Designing a minibinder against a DUF1249 domain

The surface that this binder covered was a patchwork of helices, strands and loops, with aromatic side chains and methionines lying among charged residues. It belonged to a DUF1249 domain-containing protein from Gammaproteobacteria. Every structure and every effect on binding that we will look at was computed, and none was measured.

The target sequence: MLVDSYILPQWLANPRSFSGLMALYEANFIKLNQLIAGLQECTGQHLSQSDSDHNLHLSVEGRTKYTCELRLTYLFDEAKHPRDDVGPVADPDLITRVFLDARMADVQSWINLSRHEMLRSLHDRYRREIDRRWARNMMLSKWLDYLLDNRHFFPVKQGFRGWSFDQTVDSIKV

The starting binder, 79 residues long: MSEDEKVRKEIDEIFQKVKDRLEELGLLDEIVEYKLYKLMKMSFGYYEWNKNKIDKEDILEYVRSLGNMYKEDVIEQAQ

In silico complex, binder last:
Amino acid sequence: MLVDSYILPQWLANPRSFSGLMALYEANFIKLNQLIAGLQECTGQHLSQSDSDHNLHLSVEGRTKYTCELRLTYLFDEAKHPRDDVGPVADPDLITRVFLDARMADVQSWINLSRHEMLRSLHDRYRREIDRRWARNMMLSKWLDYLLDNRHFFPVKQGFRGWSFDQTVDSIKV
Amino acid sequence: MSEDEKVRKEIDEIFQKVKDRLEELGLLDEIVEYKLYKLMKMSFGYYEWNKNKIDKEDILEYVRSLGNMYKEDVIEQAQ
């Protein structure tokens, strides 16, 4: 055999299998843990500034014993909208749920699991559900690679609250 | 035992059944066991997040679907 499955990650060799999706969840957790120094305990809002990329905002939206919910988005400093500090946001609707104990991260669908009928109808179509989850988690994975390549980093656990950027800007260094 | 503990036990049983079935088929190894363990832990997280929003039986049905998706994936790759 000229190519062995060990040369390619499982999710690349069979990118839309459930095992591949699990590997993607695991990869996203690793990348988030590299981006956020205090992922296990972080709270509040954080700002990352990069010489080569837009400002990046992190908001910890919620936390349970085993999970947290993160929102990552770009902040655009555009003079066209002086009363709106945020211009076009690259990814404002992709809320990431982190399963801290499982060491996995999954981009949450805007369609809530509270839609019981949709969940039940999807049982006969596991491949379609896997494909949908793959697409949104791959988008996050590619974005995290780009963020890390541009040296984004959130170094502290306690973030700021509200719109006061002065309190956190000095703690973020490139 | 609390309702949370009962549901976590049911989740554990769901993944134990998947583990037992894969063992019967000769498809259980260290990697498969670890993946099932991770899915179980993720399922505890899904329950914790949704227990006040979604009916317990619907959460358990979703967890069963996760176990079945992985089980079928392991079986398919073995063939």

The binder met the target with its second and third helices. Each mutant was compared with the parent sequence, meaning the best design up to that point.

1. Following the changes of lysine 41 to methionine, methionine 69 to proline and glutamine 77 to leucine, predicted binding was greatly reduced. No reliable placement on the target emerged. The binder's Lys41 had formed a salt bridge with target Asp101, and its Met69 had rested against target Phe18, Tyr126 and Ile130. Methionine cannot keep that bridge, and proline tends to disrupt helices, but neither was tested alone.

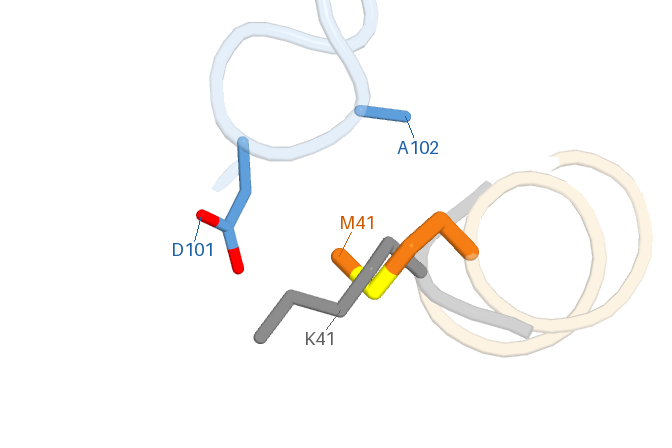
Lysine 41 to methionine near target Asp101 and Ala102, with the old side chain gray, the new one orange and target residues blue. Each close-up shows one of several predicted models, with close polar atoms joined by dashes; the text counts only contacts that most of the models share.

2. With lysine 38 to tyrosine in place, modelled binding fell sharply, and the binder's position became uncertain. This second-helix lysine had lain against target Met104, paired with target Glu26 and donated a hydrogen bond to the backbone of target Ala102. A neutral ring probably could not replace a flexible chain with a positive tip.

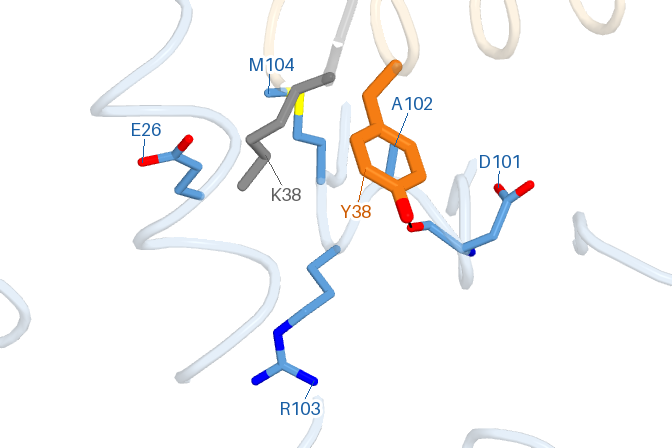
Lysine 38 to tyrosine, with target Glu26, Ala102 and Met104.

3. The bottom line on tryptophan 49 to glutamate, serine 65 to glutamine and methionine 69 to glutamate was improved predicted binding. The binder shifted. Its Glu49 hydrogen-bonded to target Thr67 and stayed against target Arg97, though uncomfortably near the target's Glu69. The binder's own Glu69 kept touching target Phe18 and formed a salt bridge with target Arg133, which lost its hydrogen bond to binder Tyr62. Gln65 made no lasting contact. The bridge may have helped, but the changes came together, and all three entered the parent sequence.

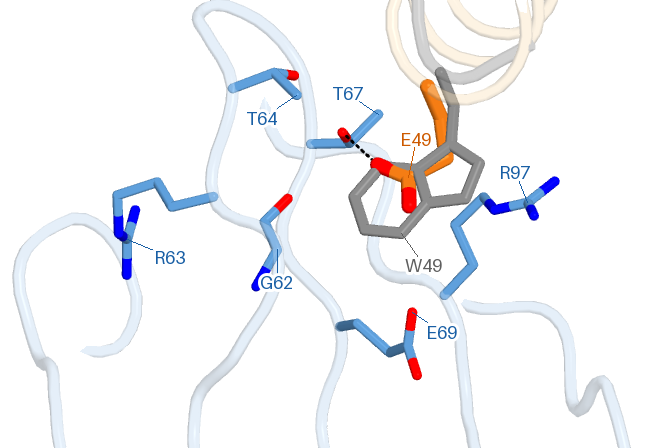
Tryptophan 49 to glutamate, with target Thr64, Thr67, Glu69 and Arg97.

4. Changing lysine 35 to tryptophan meant a probable severe impairment of binding. The ring reached target Ile7, Trp11, Met22, Ala23 and Met104, but the lysine's salt bridge with target Glu26 was gone. Farther away, binder Glu69 lost hold of target Phe18 and Arg133. The added bulk seemed to disturb the fit elsewhere.

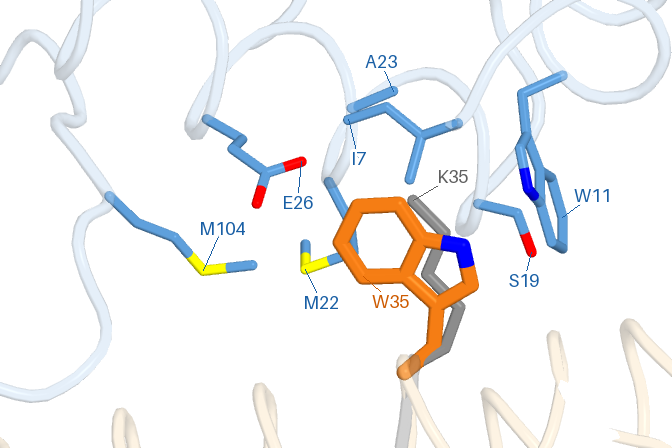
Lysine 35 to tryptophan, with target Ile7, Trp11, Met22 and Glu26.

5. After glutamate 48 became isoleucine, computed binding was reduced. The glutamate had lain against target Thr64 and Tyr66, whereas isoleucine reached only Thr64. The binder moved, bringing its Arg8 and Phe44 to Tyr66. Perhaps this loop preferred a longer, polar neighbour, though the contacts did not settle that.

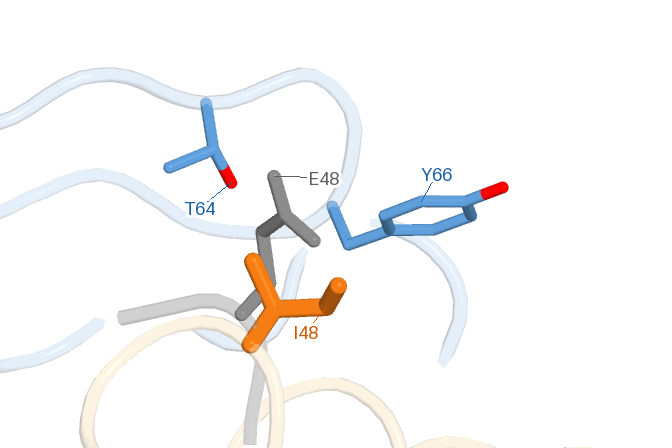
Glutamate 48 to isoleucine, with target Thr64 and Tyr66.

6. With lysine 35 to arginine, glutamate 69 to isoleucine and tyrosine 70 to asparagine in place, predicted binding fell steeply. In a shifted complex, the binder's Arg35 only grazed the target, its Ile69 met target Phe18 and Tyr126, and its Asn70 kept Phe18 but lost Met22. The salt bridges to target Glu26 from position 35 and to target Arg133 both disappeared, and new contacts elsewhere apparently did not compensate.

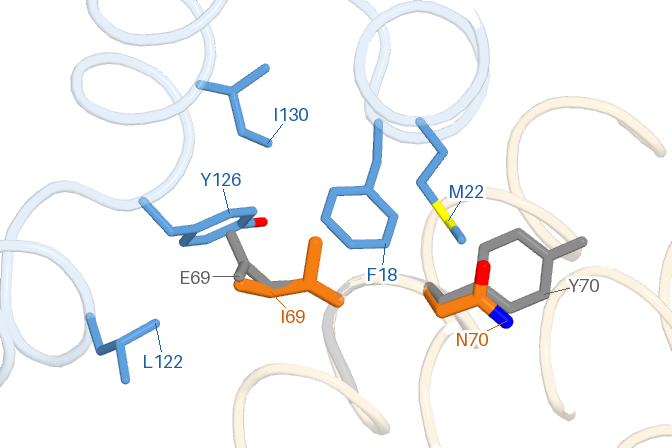
Glutamate 69 to isoleucine and tyrosine 70 to asparagine, with target Phe18, Met22 and Tyr126.

7. For arginine 8 to tryptophan, leucine 66 to tyrosine and glutamate 69 to arginine, the upshot was far poorer modelled binding, with no trustworthy arrangement of the pair. Arginine would put a positive charge where the binder had paired with target Arg133, and tyrosine might crowd target Phe18. Either was a plausible cause.

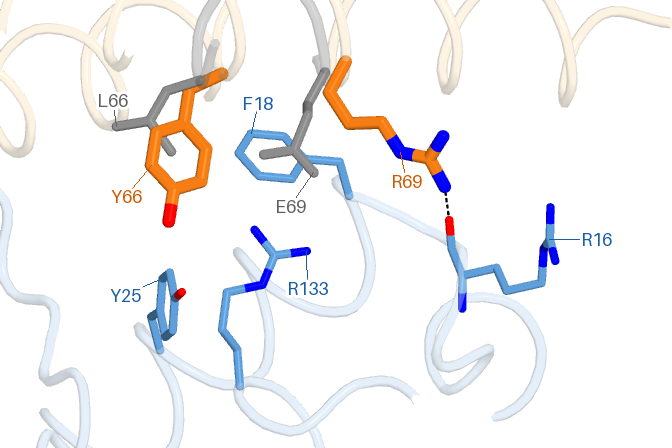
Leucine 66 to tyrosine and glutamate 69 to arginine, with target Phe18 and Arg133.

8. Lysine 38 to leucine, glutamate 49 to glutamine and glutamine 77 to serine together brought a probable major impairment. The complex could not be modelled with confidence. Leucine could offer neither the charge for target Glu26 nor the hydrogen bond to target Ala102, which made position 38 the leading suspect.

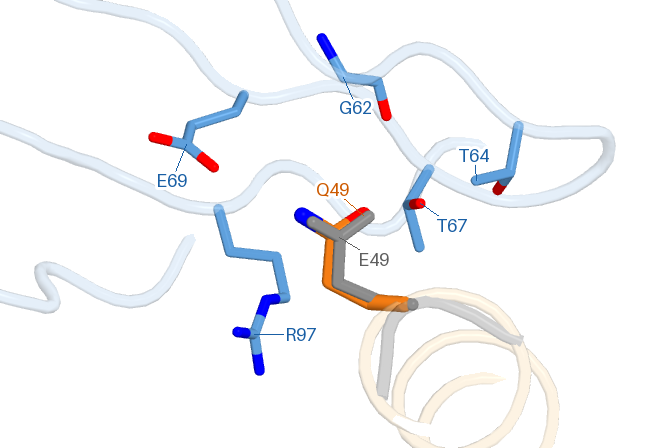
Glutamate 49 to glutamine, with target Thr67, Glu69 and Arg97.

9. Following lysine 38 to tryptophan, leucine 39 to tyrosine and methionine 42 to leucine, expected binding was much reduced, again without a dependable placement. Besides removing the lysine's charge, this mutant reshaped two hydrophobic contacts: binder Leu39 had rested on target Phe18 and Met22, and binder Met42 on target Tyr25, Phe99 and Met104.

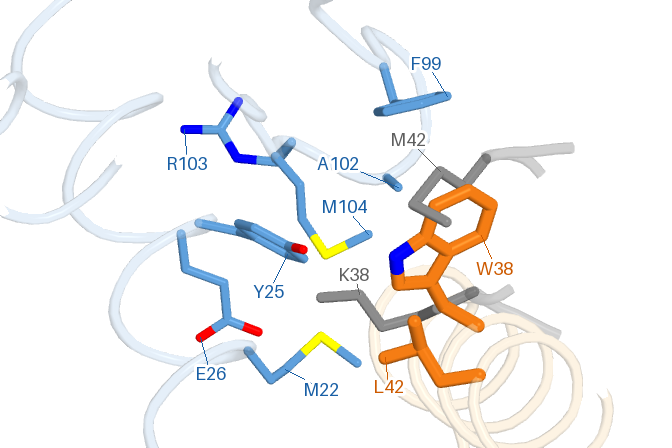
Lysine 38 to tryptophan and methionine 42 to leucine, with target Tyr25, Glu26, Phe99 and Met104.

10. With arginine 8 to lysine, tyrosine 46 to glutamate and aspartate 73 to glutamate in place, computed binding dropped a long way. The binder's Glu46 gained a salt bridge with target Arg97, and its Glu73 still hydrogen-bonded to target Ser19. But the binder shifted, its Lys8 sat near the like-charged target Lys65, and its Glu69 parted from target Arg133. A new ion pair did not guarantee a better interface.

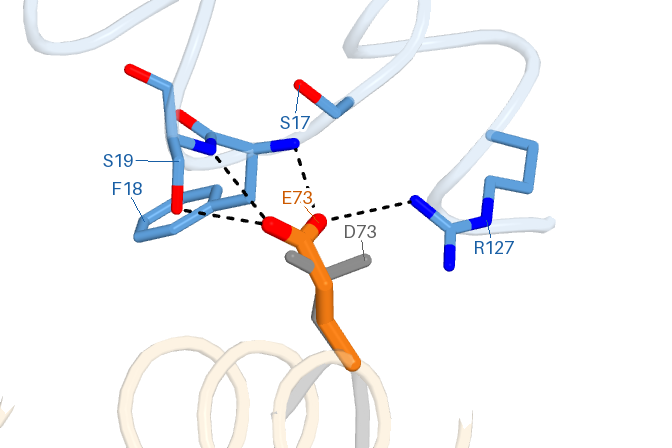
Aspartate 73 to glutamate, with target Ser17, Phe18 and Ser19.

11. The verdict on leucine 66 to phenylalanine was much poorer predicted binding. Both side chains touched target Phe18, but binder Glu69, one helical turn away, lost its bridge to target Arg133. The larger ring may have upset the seating of the third helix.

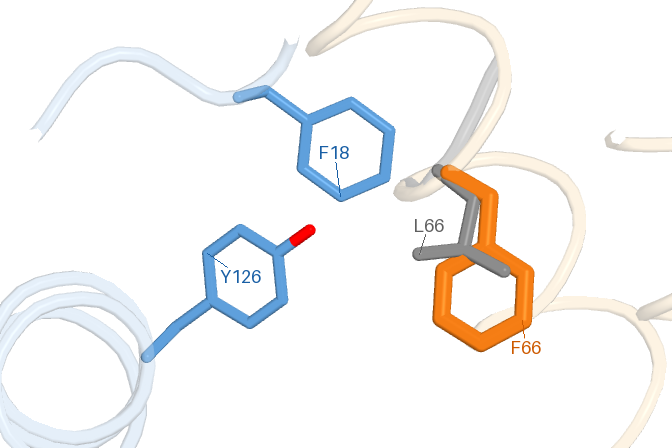
Leucine 66 to phenylalanine, with target Phe18 and Tyr126.

12. Changing lysine 38 to arginine, methionine 42 to phenylalanine and leucine 66 to glutamine gave a probable large impairment. Each new residue kept its predecessor's partners, and arginine added a hydrogen bond to the backbone of target Arg103. Binder Lys41 lost its bridge to target Asp101, and binder Asp73 drew away from target Phe18, but the contacts hardly explained so large a drop.

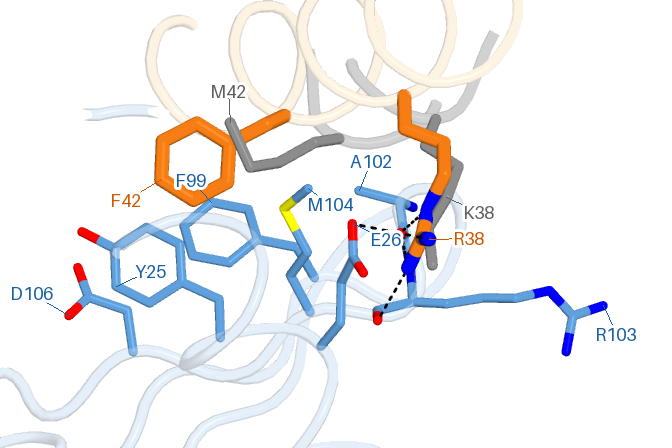
Lysine 38 to arginine and methionine 42 to phenylalanine, with target Tyr25, Glu26, Phe99 and Arg103.

13. Following tyrosine 70 to leucine, predicted binding was enhanced. Leucine kept target Phe18 and gave up target Met22. Binder Asp73 gained a hydrogen bond to the Phe18 backbone, while binder Lys35 traded its bridge with target Glu26 for a hydrogen bond to target Ser19. A smaller hydrophobic side chain may have let the helix settle more comfortably. This mutant became the parent sequence.

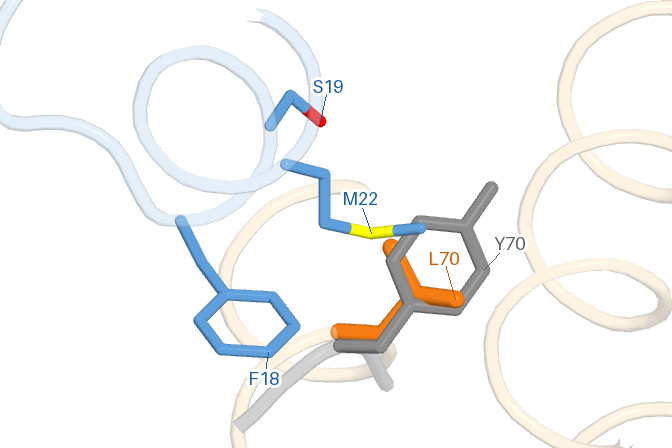
Tyrosine 70 to leucine, with target Phe18, Ser19 and Met22.

14. With tyrosine 37 to lysine, glutamate 49 to alanine and asparagine 68 to glutamate in place, modelled binding rose. Binder positions 37 and 68 had no lasting target contact before or after. Ala49 nestled against target Thr67 and Arg97, giving up a salt bridge the glutamate had by then made with Arg97, but escaping the like charge of target Glu69. That relief may have helped, although no mutant isolated it. The gain came despite binder Lys41 losing its bridge to target Asp101, and all three changes were carried forward.

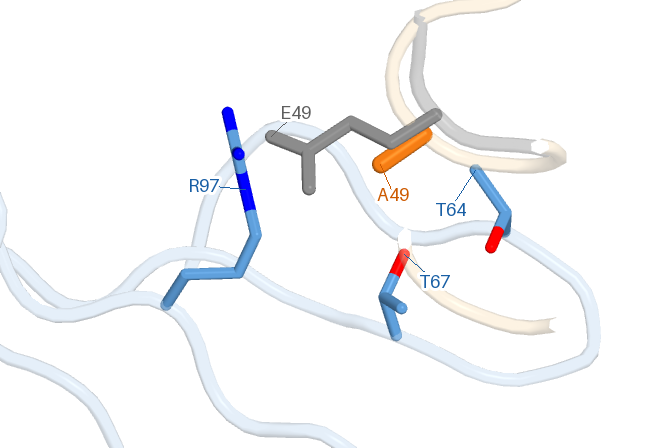
Glutamate 49 to alanine, with target Thr64, Thr67 and Arg97.

15. The bottom line on lysine 38 to aspartate, leucine 39 to phenylalanine and lysine 41 to tyrosine was far poorer computed binding. The binder slid, its Asp38 and Tyr41 both meeting target Arg133, while its Phe39 only brushed target Phe18. Reversing the charge that faced target Glu26 plausibly drove the move.

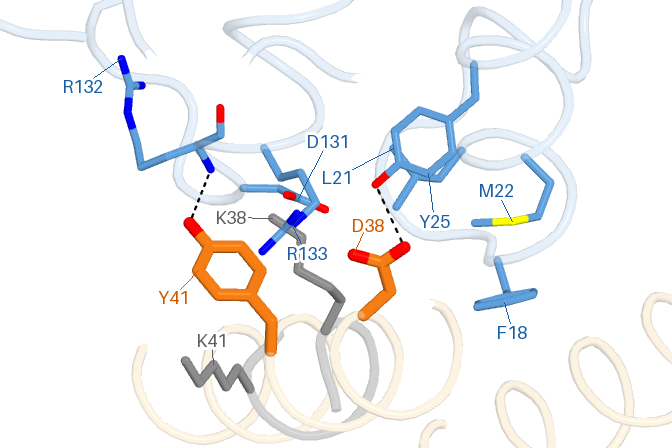
Lysine 38 to aspartate and lysine 41 to tyrosine, with target Leu21, Tyr25 and Arg133.

16. Tyrosine 34 to phenylalanine, leucine 66 to glutamine and glutamate 69 to glutamine added up to a probable heavy impairment. Binder Tyr34 had touched target Tyr6 and Ile7 and hydrogen-bonded to target Glu26; without the hydroxyl, the ring held no steady contact. Binder Gln66 set a polar group against target Phe18, and binder Gln69 offered target Arg133 only a neutral hydrogen bond. Any of these could have contributed.

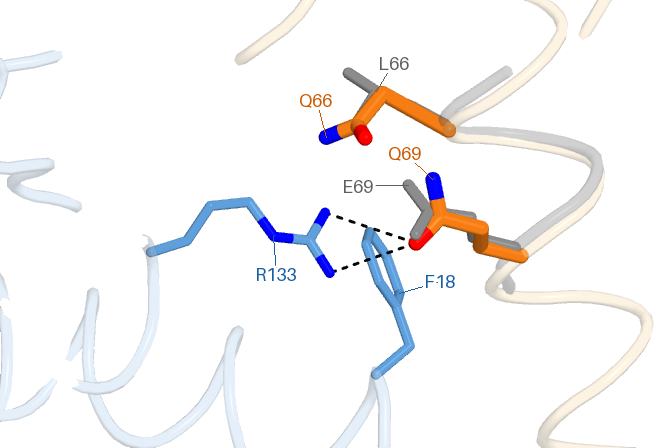
Glutamate 69 to glutamine and leucine 66 to glutamine, with target Phe18 and Arg133.

17. After isoleucine 31 went to lysine, tyrosine 34 to leucine and leucine 66 to glycine, expected binding was strongly reduced. The binder adopted a different orientation, with its Lys31 and Leu34 off the target and its Gly66 scarcely reaching target Phe18. Glycine both removed a hydrophobic side chain and may have loosened the helix.

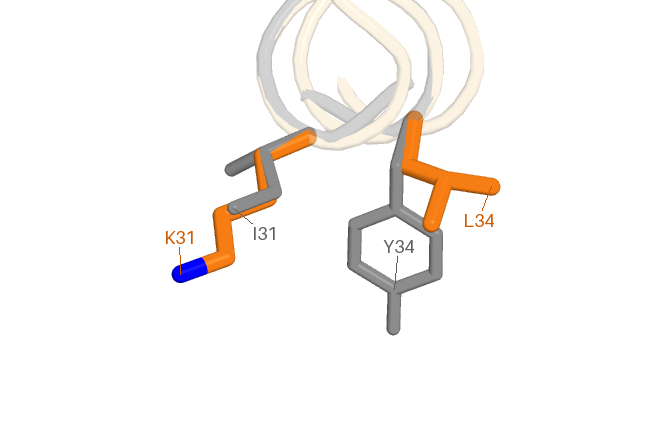
Tyrosine 34 to leucine and isoleucine 31 to lysine, with no target residue near enough to be drawn.

18. With isoleucine 31 to threonine, lysine 35 to phenylalanine and leucine 70 to tryptophan in place, predicted binding fell sharply. Binder Phe35 could not keep the lysine's hydrogen bonds to target Gln10 and Ser19. Binder Trp70 still met target Phe18, but the complex shifted, separating binder Leu39 from Phe18 and breaking the hydrogen bond from binder Asp73 to Ser19. The bulky rings may have been too much for this patch.

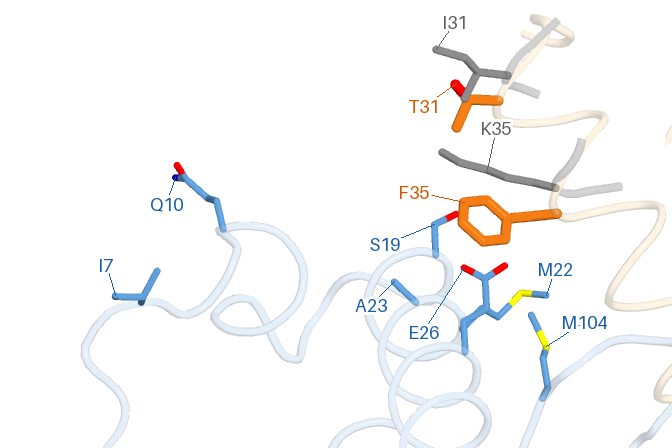
Lysine 35 to phenylalanine and isoleucine 31 to threonine, with target Gln10, Ser19 and Met22.

The best design overall was mutant 14, with a confidently modelled interface and far better predicted binding than the start. It carried Lys37, Ala49, Gln65, Glu68, Glu69 and Leu70.

Its sequence: MSEDEKVRKEIDEIFQKVKDRLEELGLLDEIVEYKLKKLMKMSFGYYEANKNKIDKEDILEYVRQLGEELKEDVIEQAQ

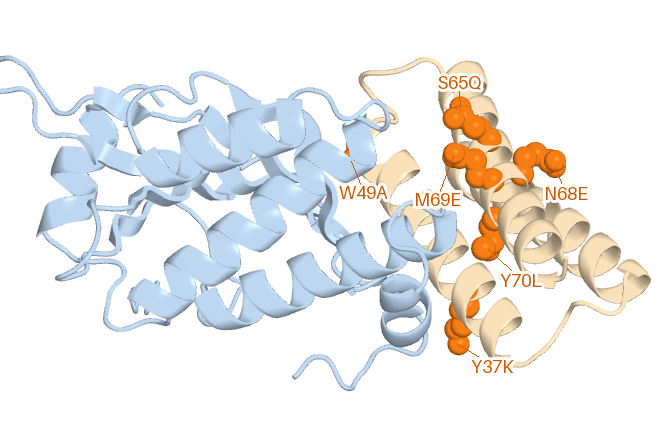
The final complex, with the target pale blue, the binder pale orange and side chains that differ from the start as orange spheres.

So what did this target want? On the binder's second helix, the predictions favored lysine at 38, serving target Glu26 and the Ala102 backbone; every mutant replacing it fared much worse, though only tyrosine was tried alone. They also favored Tyr34 and Lys35, hydrogen-bonding to the target's helices, and hydrophobic Leu39 and Met42 against target Phe18, Met22, Tyr25 and Phe99. Glutamate was preferred to isoleucine at binder position 48, and a small neutral residue appeared to suit 49.

On the third helix, the predictions favored leucines at 66 and 70 around target Phe18, glutamate at 69 facing target Arg133, and aspartate at 73 beside target Ser19. They argued against aromatic rings at binder positions 35, 38 and 66, and against changes that broke the bridge to Arg133. Extra bulk or a new salt bridge was a poor bargain when it unseated those contacts.